Engineer: The target is a Sel1 repeat family protein from Gammaproteobacteria, and the sequence may be only one domain of it: MSAADEMTLRSGVNAFESKQFATAMQLLSPLAEQGNAEAQYRVAIMHQNGLIGSADLQRAATMMQRAADQNHPLAQHGIGFMYMEGEGVRQDITQAIEWFEKAATQGLTGSLTTLGMIYQEGKGVPIDEAKAKAYYQQAGFEM
The binder is a 73-residue minibinder, and this is the starting sequence: MKTLREVLEELIEEMEEEGFDVDDLLDKTESKVRKKVKNPRLTAKITDYLLNKGYLPEMDIDEAVEEIEKALR

Analyst: Nothing discussed here has been made or tested in a lab; the structures are computed, and every effect on binding is a prediction.

Engineer: First variant: R34E, N52D and P57Q together. In the working design, R34 on helix 2 hydrogen-bonds to the target's A139 backbone and packs against F141. N52 on helix 3 makes a backbone hydrogen bond to N49 and rests on F81. P57, in the loop after it, packs on F21 and makes a backbone hydrogen bond to K19. Would this variant hurt the binder's grip on the target?

Analyst: Yes, it is predicted to weaken binding badly. The model settles on no reliable placement, so there are no new contacts to read. R34E reverses a charge, which may contribute, but the three mutations can't be separated. The working design stays as it was.

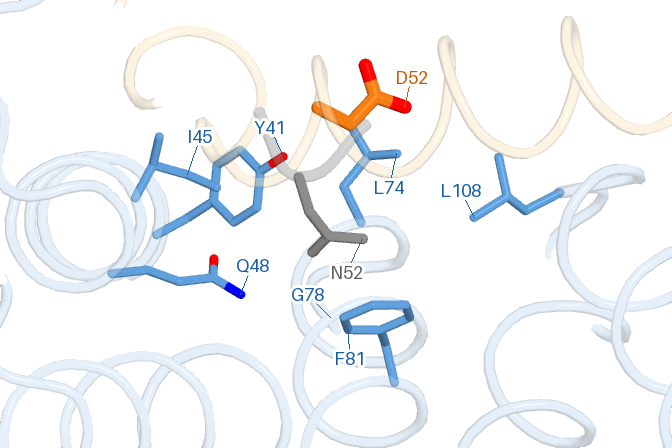
N52D laid onto the earlier design's pose, old side chain gray, new one orange, and target residues including Y41, I45 and F81 blue. Throughout, dashed lines are the polar contacts of just the one model drawn; a bond that most other predictions lack is treated as absent in the text.

Engineer: Next, L26Y alone. L26 sits on helix 2 and packs on the target's L74. Before I put L26Y on the order sheet, tell me: does it hurt binding to the target?

Analyst: No, it's essentially neutral by prediction, so the working design keeps L26. Y26 still packs on L74 and adds H77, L108 and G110, with hydrogen bonds to H77, T114 and the backbone of G110. Tyrosine is larger and has a hydroxyl, which fits the longer list, but the extra contacts bring no predicted gain.

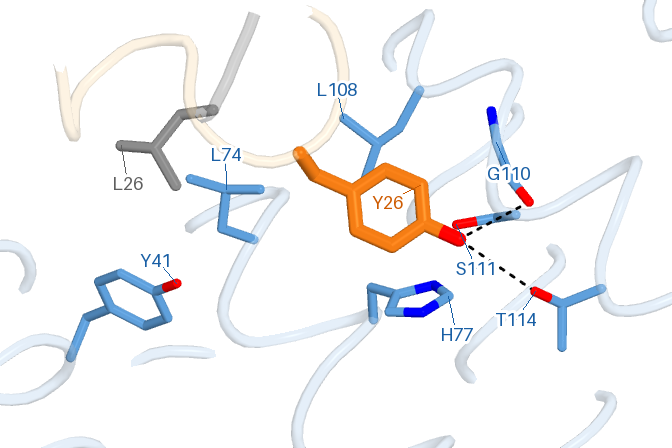
L26Y, with the target's L74, H77, L108, G110 and T114 among the residues drawn.

Engineer: Now L26K, A44K and L56Q. L26 packs on L74. A44, on helix 3, packs on T113 and M117. L56, in the loop after helix 3, packs on L51. Weaker or stronger: the binder with these three?

Analyst: Much weaker, by the prediction, and the working design is unchanged. Again the model finds no dependable pose. All three mutations put polar or charged side chains where nonpolar ones made contact, a likely problem as a set, though no single one can be blamed.

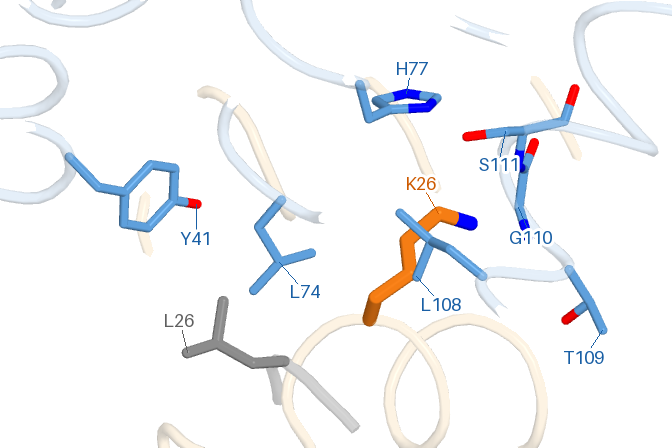
L26K laid onto the earlier design's pose, near the target's L74, H77, L108 and T109.

Engineer: Then A44L with Y55G. A44 packs on T113 and M117; Y55, in the loop after helix 3, packs on F16 and I45. Would the A44L, Y55G variant hurt the binder's grip?

Analyst: Yes, binding is expected to weaken, so neither mutation is carried forward. L44 still packs on T113 and M117, but G55 has only a marginal contact with K19. The whole pose shifts: K45 loses M117 and its salt bridge with E121, and D48 comes off F81. Glycine has no side chain to replace the tyrosine ring, which may matter, but the larger residue at 44 could also be involved.

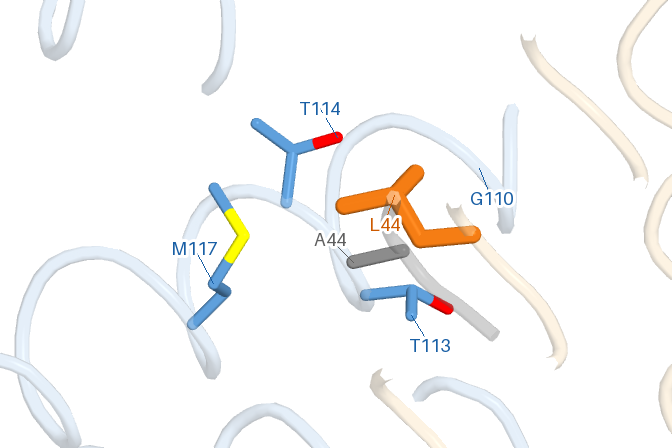
A44L, with the target's G110, T113, T114 and M117.

Engineer: Y55K by itself, then. Y55 packs on F16 and I45. Before I put Y55K on the order sheet: does it hurt binding?

Analyst: No, the prediction is essentially neutral, and the working design keeps Y55. K55 still packs on F16 but no longer on I45. Lysine's long carbon chain can probably cover part of what the ring covered.

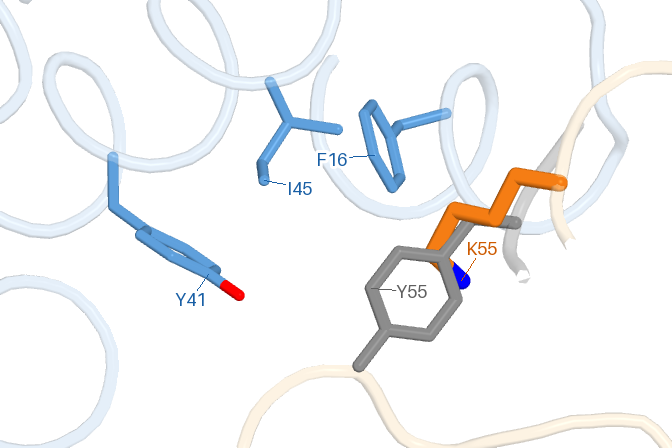
Y55K, with the target's F16, Y41 and I45.

Engineer: E30P and P40E together. E30, on helix 2, hydrogen-bonds to T109 and T113 and packs on G110. P40, at the start of helix 3, packs on Y136 and F141. Weaker or stronger?

Analyst: Much weaker, as modelled, and the working design doesn't change. The pose can't be trusted, so the new contacts are unknown. Proline can't make the hydrogen bonds that E30's side chain makes, and it tends to disrupt a helix. That is a plausible cause, but P40E is there too.

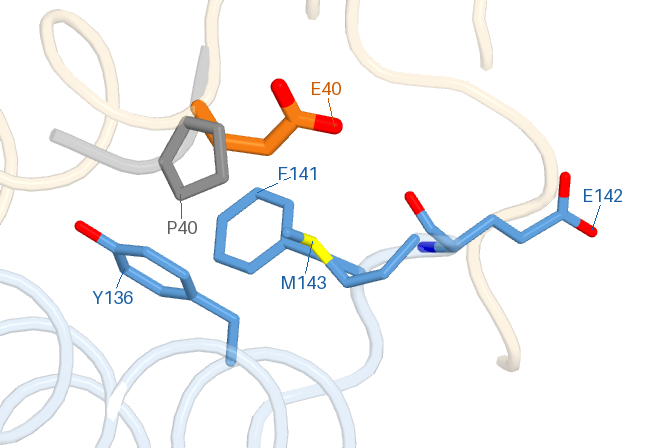
P40E, with the target's Y136, F141, E142 and M143.

Engineer: D21E, E30A and N39Y. D21, in the loop before helix 2, sits near E17, a like charge. E30 has the contacts you just heard, and N39, in the loop before helix 3, only grazes F141. Would this variant hurt the binder's grip?

Analyst: Yes, the predicted loss is large, and the working design stands. No reliable pose comes out. Alanine can't form E30's side-chain hydrogen bonds, which may be part of it, but the variant doesn't isolate that mutation.

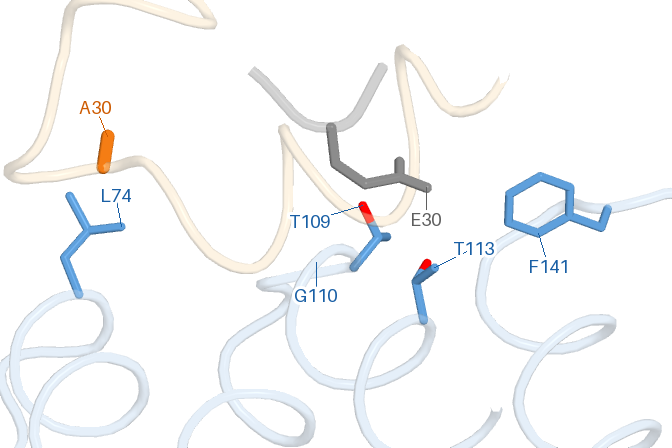
E30A laid onto the earlier design's pose, near the target's L74, T109, G110, T113 and F141.

Engineer: N39S, G54V and E58A. N39 grazes F141. G54, near the end of helix 3, and E58, in the loop beyond, have no steady target contact. Before this goes on the order sheet: does it hurt binding?

Analyst: No, it's actually predicted to help, so all three mutations join the working design. The contacts don't explain why. S39 still only grazes F141, and V54 and A58 touch nothing steadily. Elsewhere, N52 even loses its backbone hydrogen bond to N49, and L56 loses L51. Credit belongs to the set, not to any one mutation.

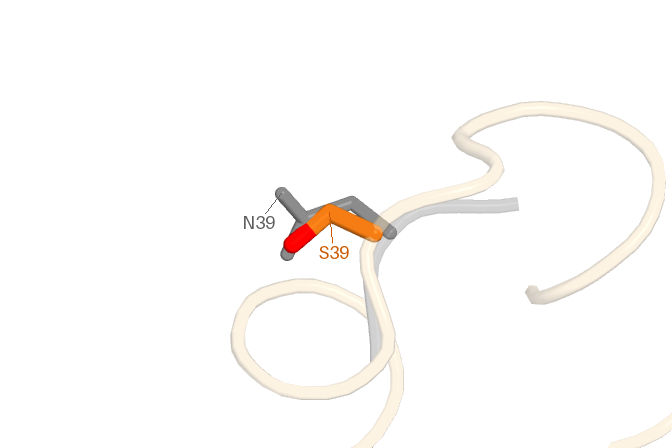
N39S, where no target residue is close enough to be drawn.

Engineer: On that new working design, R34K and N52K. R34 hydrogen-bonds to the A139 backbone and packs on F141; N52 packs on F81. Weaker or stronger: the binder with both?

Analyst: Stronger, by the prediction, and both are carried forward. K34 keeps the contacts with A139 and F141, and K52 still packs on F81. D27 gains a hydrogen bond to T109, E30 packs on T113, and V54 makes a backbone hydrogen bond to K19. In exchange, T43 and A44 come off T113, and D48 loses its hydrogen bond to H77. R34K preserves the positive charge, which probably explains why its contacts survive; the gain itself can't be assigned to either lysine.

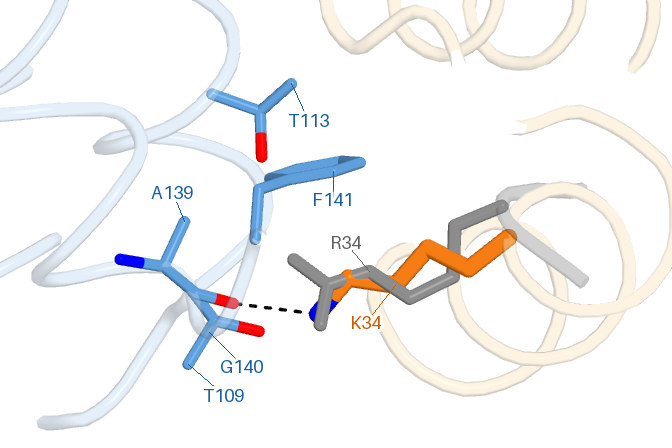
R34K, with the target's T109, T113, A139, G140 and F141.

Engineer: D21H, K38S and K45S. D21 is near E17, and K38, in the loop before helix 3, grazes F141. K45, on helix 3, packs on M117 and pairs with E121. Would this variant hurt the binder's grip?

Analyst: Yes, binding is predicted to weaken greatly, and the working design is kept. H21 and S38 make only slight contacts, with E17 and F141, while S45 has no steady contact at all. K52 picks up a salt bridge with E87, but R41 comes off Q120 and E30 off T113. Serine is short and uncharged, so it can't replace K45's pairing with E121. That is a likely contributor, not a proven one.

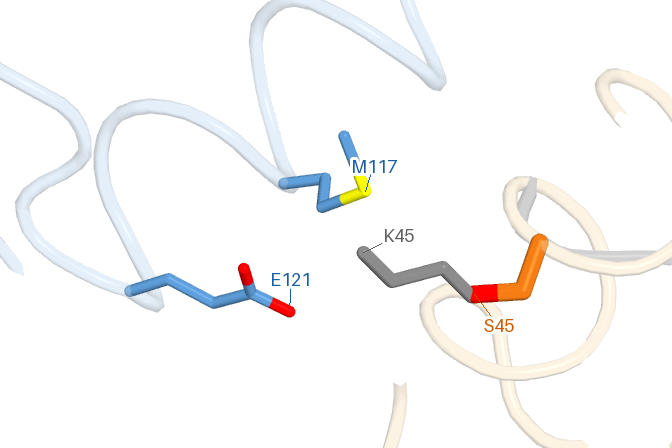
K45S, with the target's M117 and E121.

Engineer: F20W and R41I. F20, in the loop before helix 2, packs on F16 and E17. R41, on helix 3, packs on Q120 and E121 and forms a salt bridge with E121. Before I order F20W, R41I: does binding suffer?

Analyst: Yes, it suffers badly in the prediction, so neither mutation is kept. W20 only brushes E17. I41 packs on M117, Q120 and E121, but isoleucine has no charge to pair with E121. Y55 gains F21, while E30 loses T113 and V54 its bond to K19. The lost charge is a reasonable suspect, with F20W confounding it.

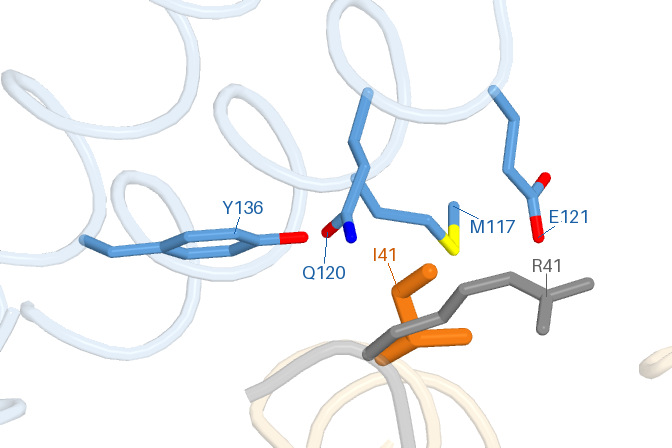
R41I, with the target's M117, Q120, E121 and Y136.

Engineer: E30Y with D48S. E30 hydrogen-bonds to T109 and T113 and packs on T113; D48, on helix 3, packs on F81. Weaker or stronger?

Analyst: Much weaker, as predicted, and the working design holds. Y30 actually touches more: T109, G110, T113 and F141, with hydrogen bonds to T113 and the A139 backbone. S48 only grazes F81, and D27 loses its hydrogen bond to T109. Both mutations remove a negative charge, but the contacts don't settle why the drop is so large.

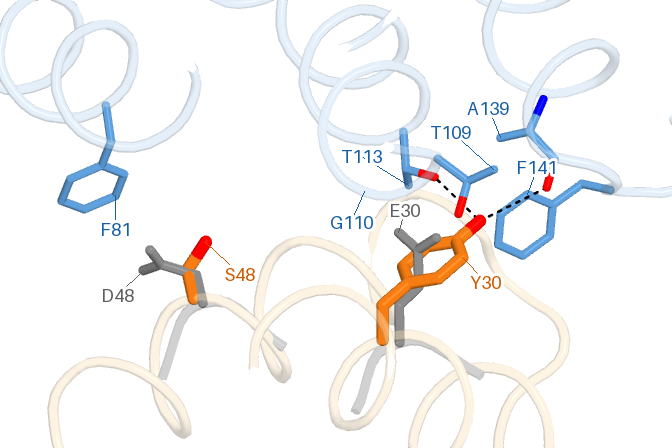
E30Y and D48S, with the target's F81, T109, G110, T113, A139 and F141.

Engineer: F20H, R41S and L56Y. F20 packs on F16 and E17, R41 pairs with E121 and packs on Q120, and L56 lightly touches K19. Would that variant hurt the binder's grip?

Analyst: Yes, it is expected to weaken binding, and nothing is carried forward. H20 has just a slight contact with E17, and S41 packs on M117 instead of E121. Y56 does gain N49 and L51, including a hydrogen bond to the N49 backbone. Losing the charge at 41 may outweigh that gain, though F20H is an equally open possibility.

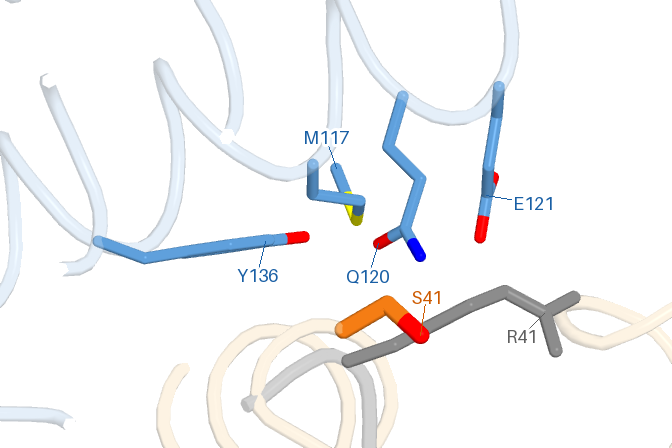
R41S, with the target's M117, Q120, E121 and Y136.

Engineer: A single mutation: V54T. V54's backbone hydrogen-bonds to K19. Before I put V54T on the order sheet: does it hurt binding?

Analyst: Yes, binding suffers in the prediction, so V54 stays. T54 keeps the same backbone bond, and K52 gains a salt bridge with E87. But V22 comes off F16, and E30 off T113. The mutation is isolated here, yet its own contact is unchanged, so the cause remains unclear.

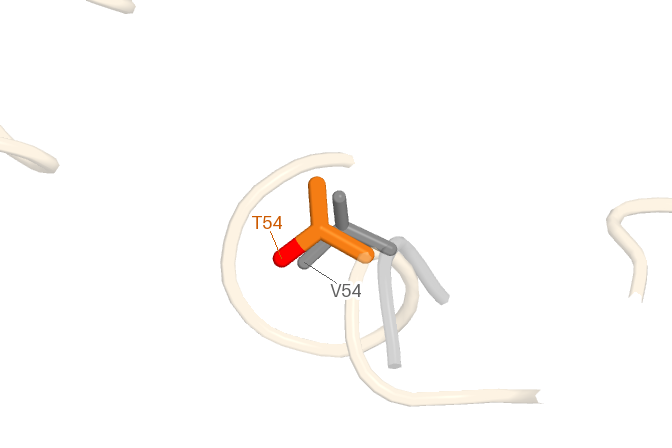
V54T, where no target residue is close enough to be drawn.

Engineer: R41Q and K52L. R41 packs on Q120 and E121 and forms the salt bridge; K52 packs on F81. Weaker or stronger: the binder with R41Q, K52L?

Analyst: Weaker, by the prediction, and the working design is unchanged. Q41 still packs on E121 and hydrogen-bonds to it. L52 stays on F81 and makes a backbone hydrogen bond to N49. However, F20 loses both F16 and E17. Glutamine is polar but uncharged, so a weaker attraction to E121 is a fair inference, with K52L sharing the uncertainty.

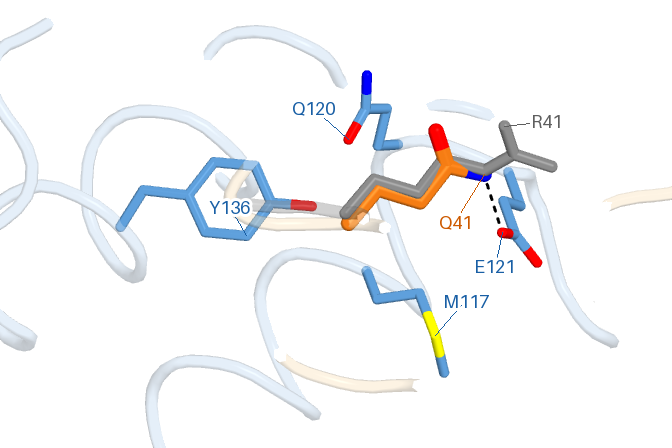
R41Q, with the target's M117, Q120, E121 and Y136.

Engineer: A44V alone. A44 now packs only on M117. Would the A44V variant hurt the binder's grip on the target?

Analyst: No, it is predicted to improve it, and A44V joins the working design. V44 packs on T113, T114 and M117, and Y55 gains F21, although D27 loses its hydrogen bond to T109. Valine offers a little more nonpolar surface than alanine, which likely suits this spot.

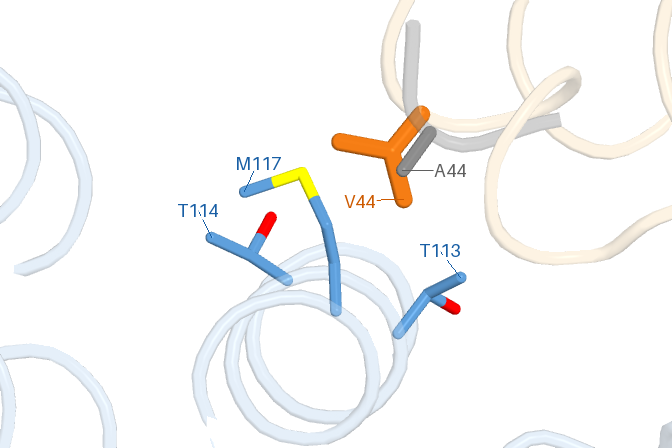
A44V, with the target's T113, T114 and M117.

Engineer: With V44 in place: K52N, Y55K and P57F. K52 barely reaches N49 and E87. Y55 now packs on F16, F21, I45 and L51, and P57 has no steady contact. Before I order it: does binding suffer?

Analyst: Yes, severely, according to the prediction, and the working design keeps all three original residues. N52 and K55 have only faint contacts, with N49 and K19. F57 packs on N49 and L51, but L26 comes off L74 and V54 loses its bond to K19. The aromatic contacts lost at 55 are a likely factor, though this variant alone doesn't isolate them.

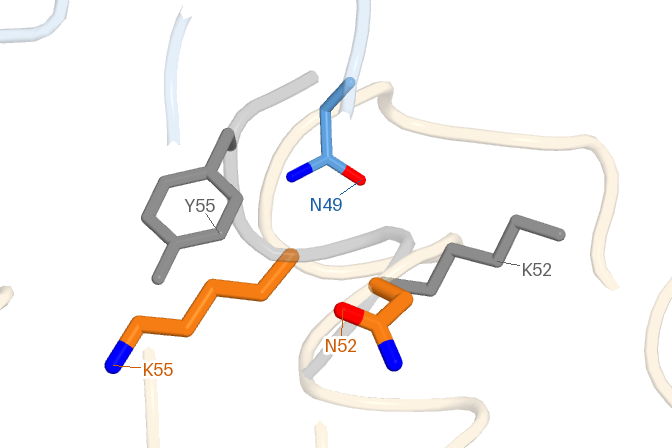
Y55K and K52N, with the old binder laid onto the new pose and the target's N49 drawn.

Engineer: L26Y with Y55K. L26 now packs on L74, H77, L108 and G110; Y55 still covers F16, F21, I45 and L51. Weaker or stronger?

Analyst: Much weaker, as modelled, so neither is adopted. Y26 holds H77, L108 and G110 but not L74, and K55 has no steady contact. D27 also comes off T109, and E30 off T113. Replacing the aromatic ring at 55 is the likelier problem, but the pair doesn't prove it.

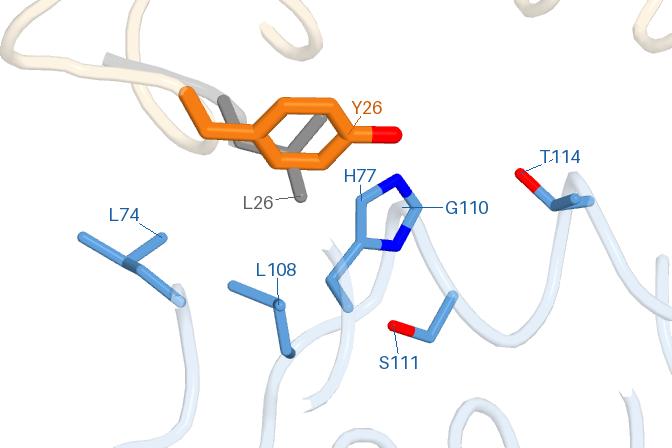
L26Y, with the target's L74, H77, L108, G110 and T114 among the residues drawn.

Engineer: Y55K on its own, in this working design. Y55 has the same four contacts. Would it hurt the binder's grip?

Analyst: Yes, a large predicted loss, and the working design keeps Y55. K55 packs only on I45. The same mutation was neutral in the starting design, where Y55 touched just F16 and I45. The likely difference is that the ring now has more nonpolar contact to lose.

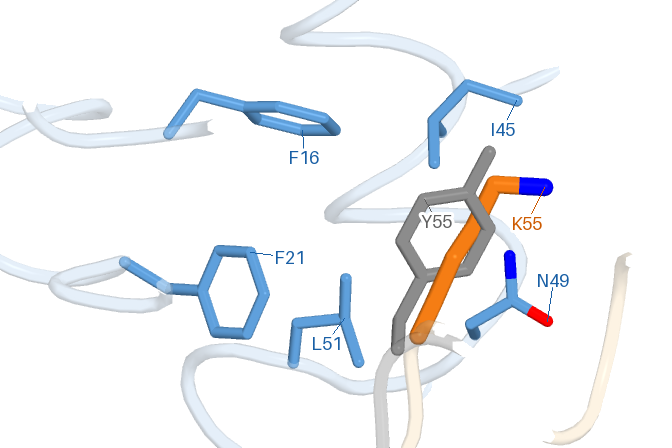
Y55K, with the target's F16, F21, I45, N49 and L51.

Engineer: So which design comes out on top?

Analyst: The working design as it now stands: the start plus R34K, N39S, A44V, N52K, G54V and E58A. It is predicted to bind far better than the start: MKTLREVLEELIEEMEEEGFDVDDLLDKTESKVKKKVKSPRLTVKITDYLLKKVYLPAMDIDEAVEEIEKALR

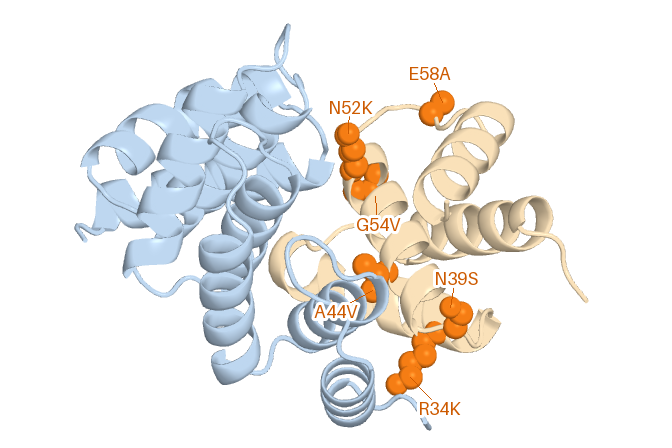
The whole final complex, target pale blue and binder pale orange, with the side chains that differ from the start as orange spheres.

Engineer: What does this target want from a binder?

Analyst: The predictions favor an aromatic ring at 55, over F16, F21, I45 and L51. Y55K alone is costly in the later design, though tolerated in the first. At 44 they favor a small nonpolar residue: valine beats alanine on its own, while leucine and lysine were tried only in losing combinations. At 26, leucine fits among L74, H77, L108 and G110; tyrosine is tolerated in the starting design, but brings no gain.

Near E121, keep positive charge at 41 and 45. Every variant that removes it is predicted to lose, always with other mutations present. At 34, a positive side chain reaches the A139 backbone and F141; lysine works, and the glutamate variant fails in company. Keep E30 facing T113, since proline, alanine and tyrosine all appear in losing sets, and F20 against F16 and E17, with the same caution.

At 54, valine is favored over threonine, for reasons the contacts don't show. K52 belongs to a winning pair, but its own share is unknown. Above all, avoid trading away nonpolar contact around 55 or positive charge beside E121, and don't assume more contacts mean tighter binding: L26Y and E30Y both added some without a predicted gain.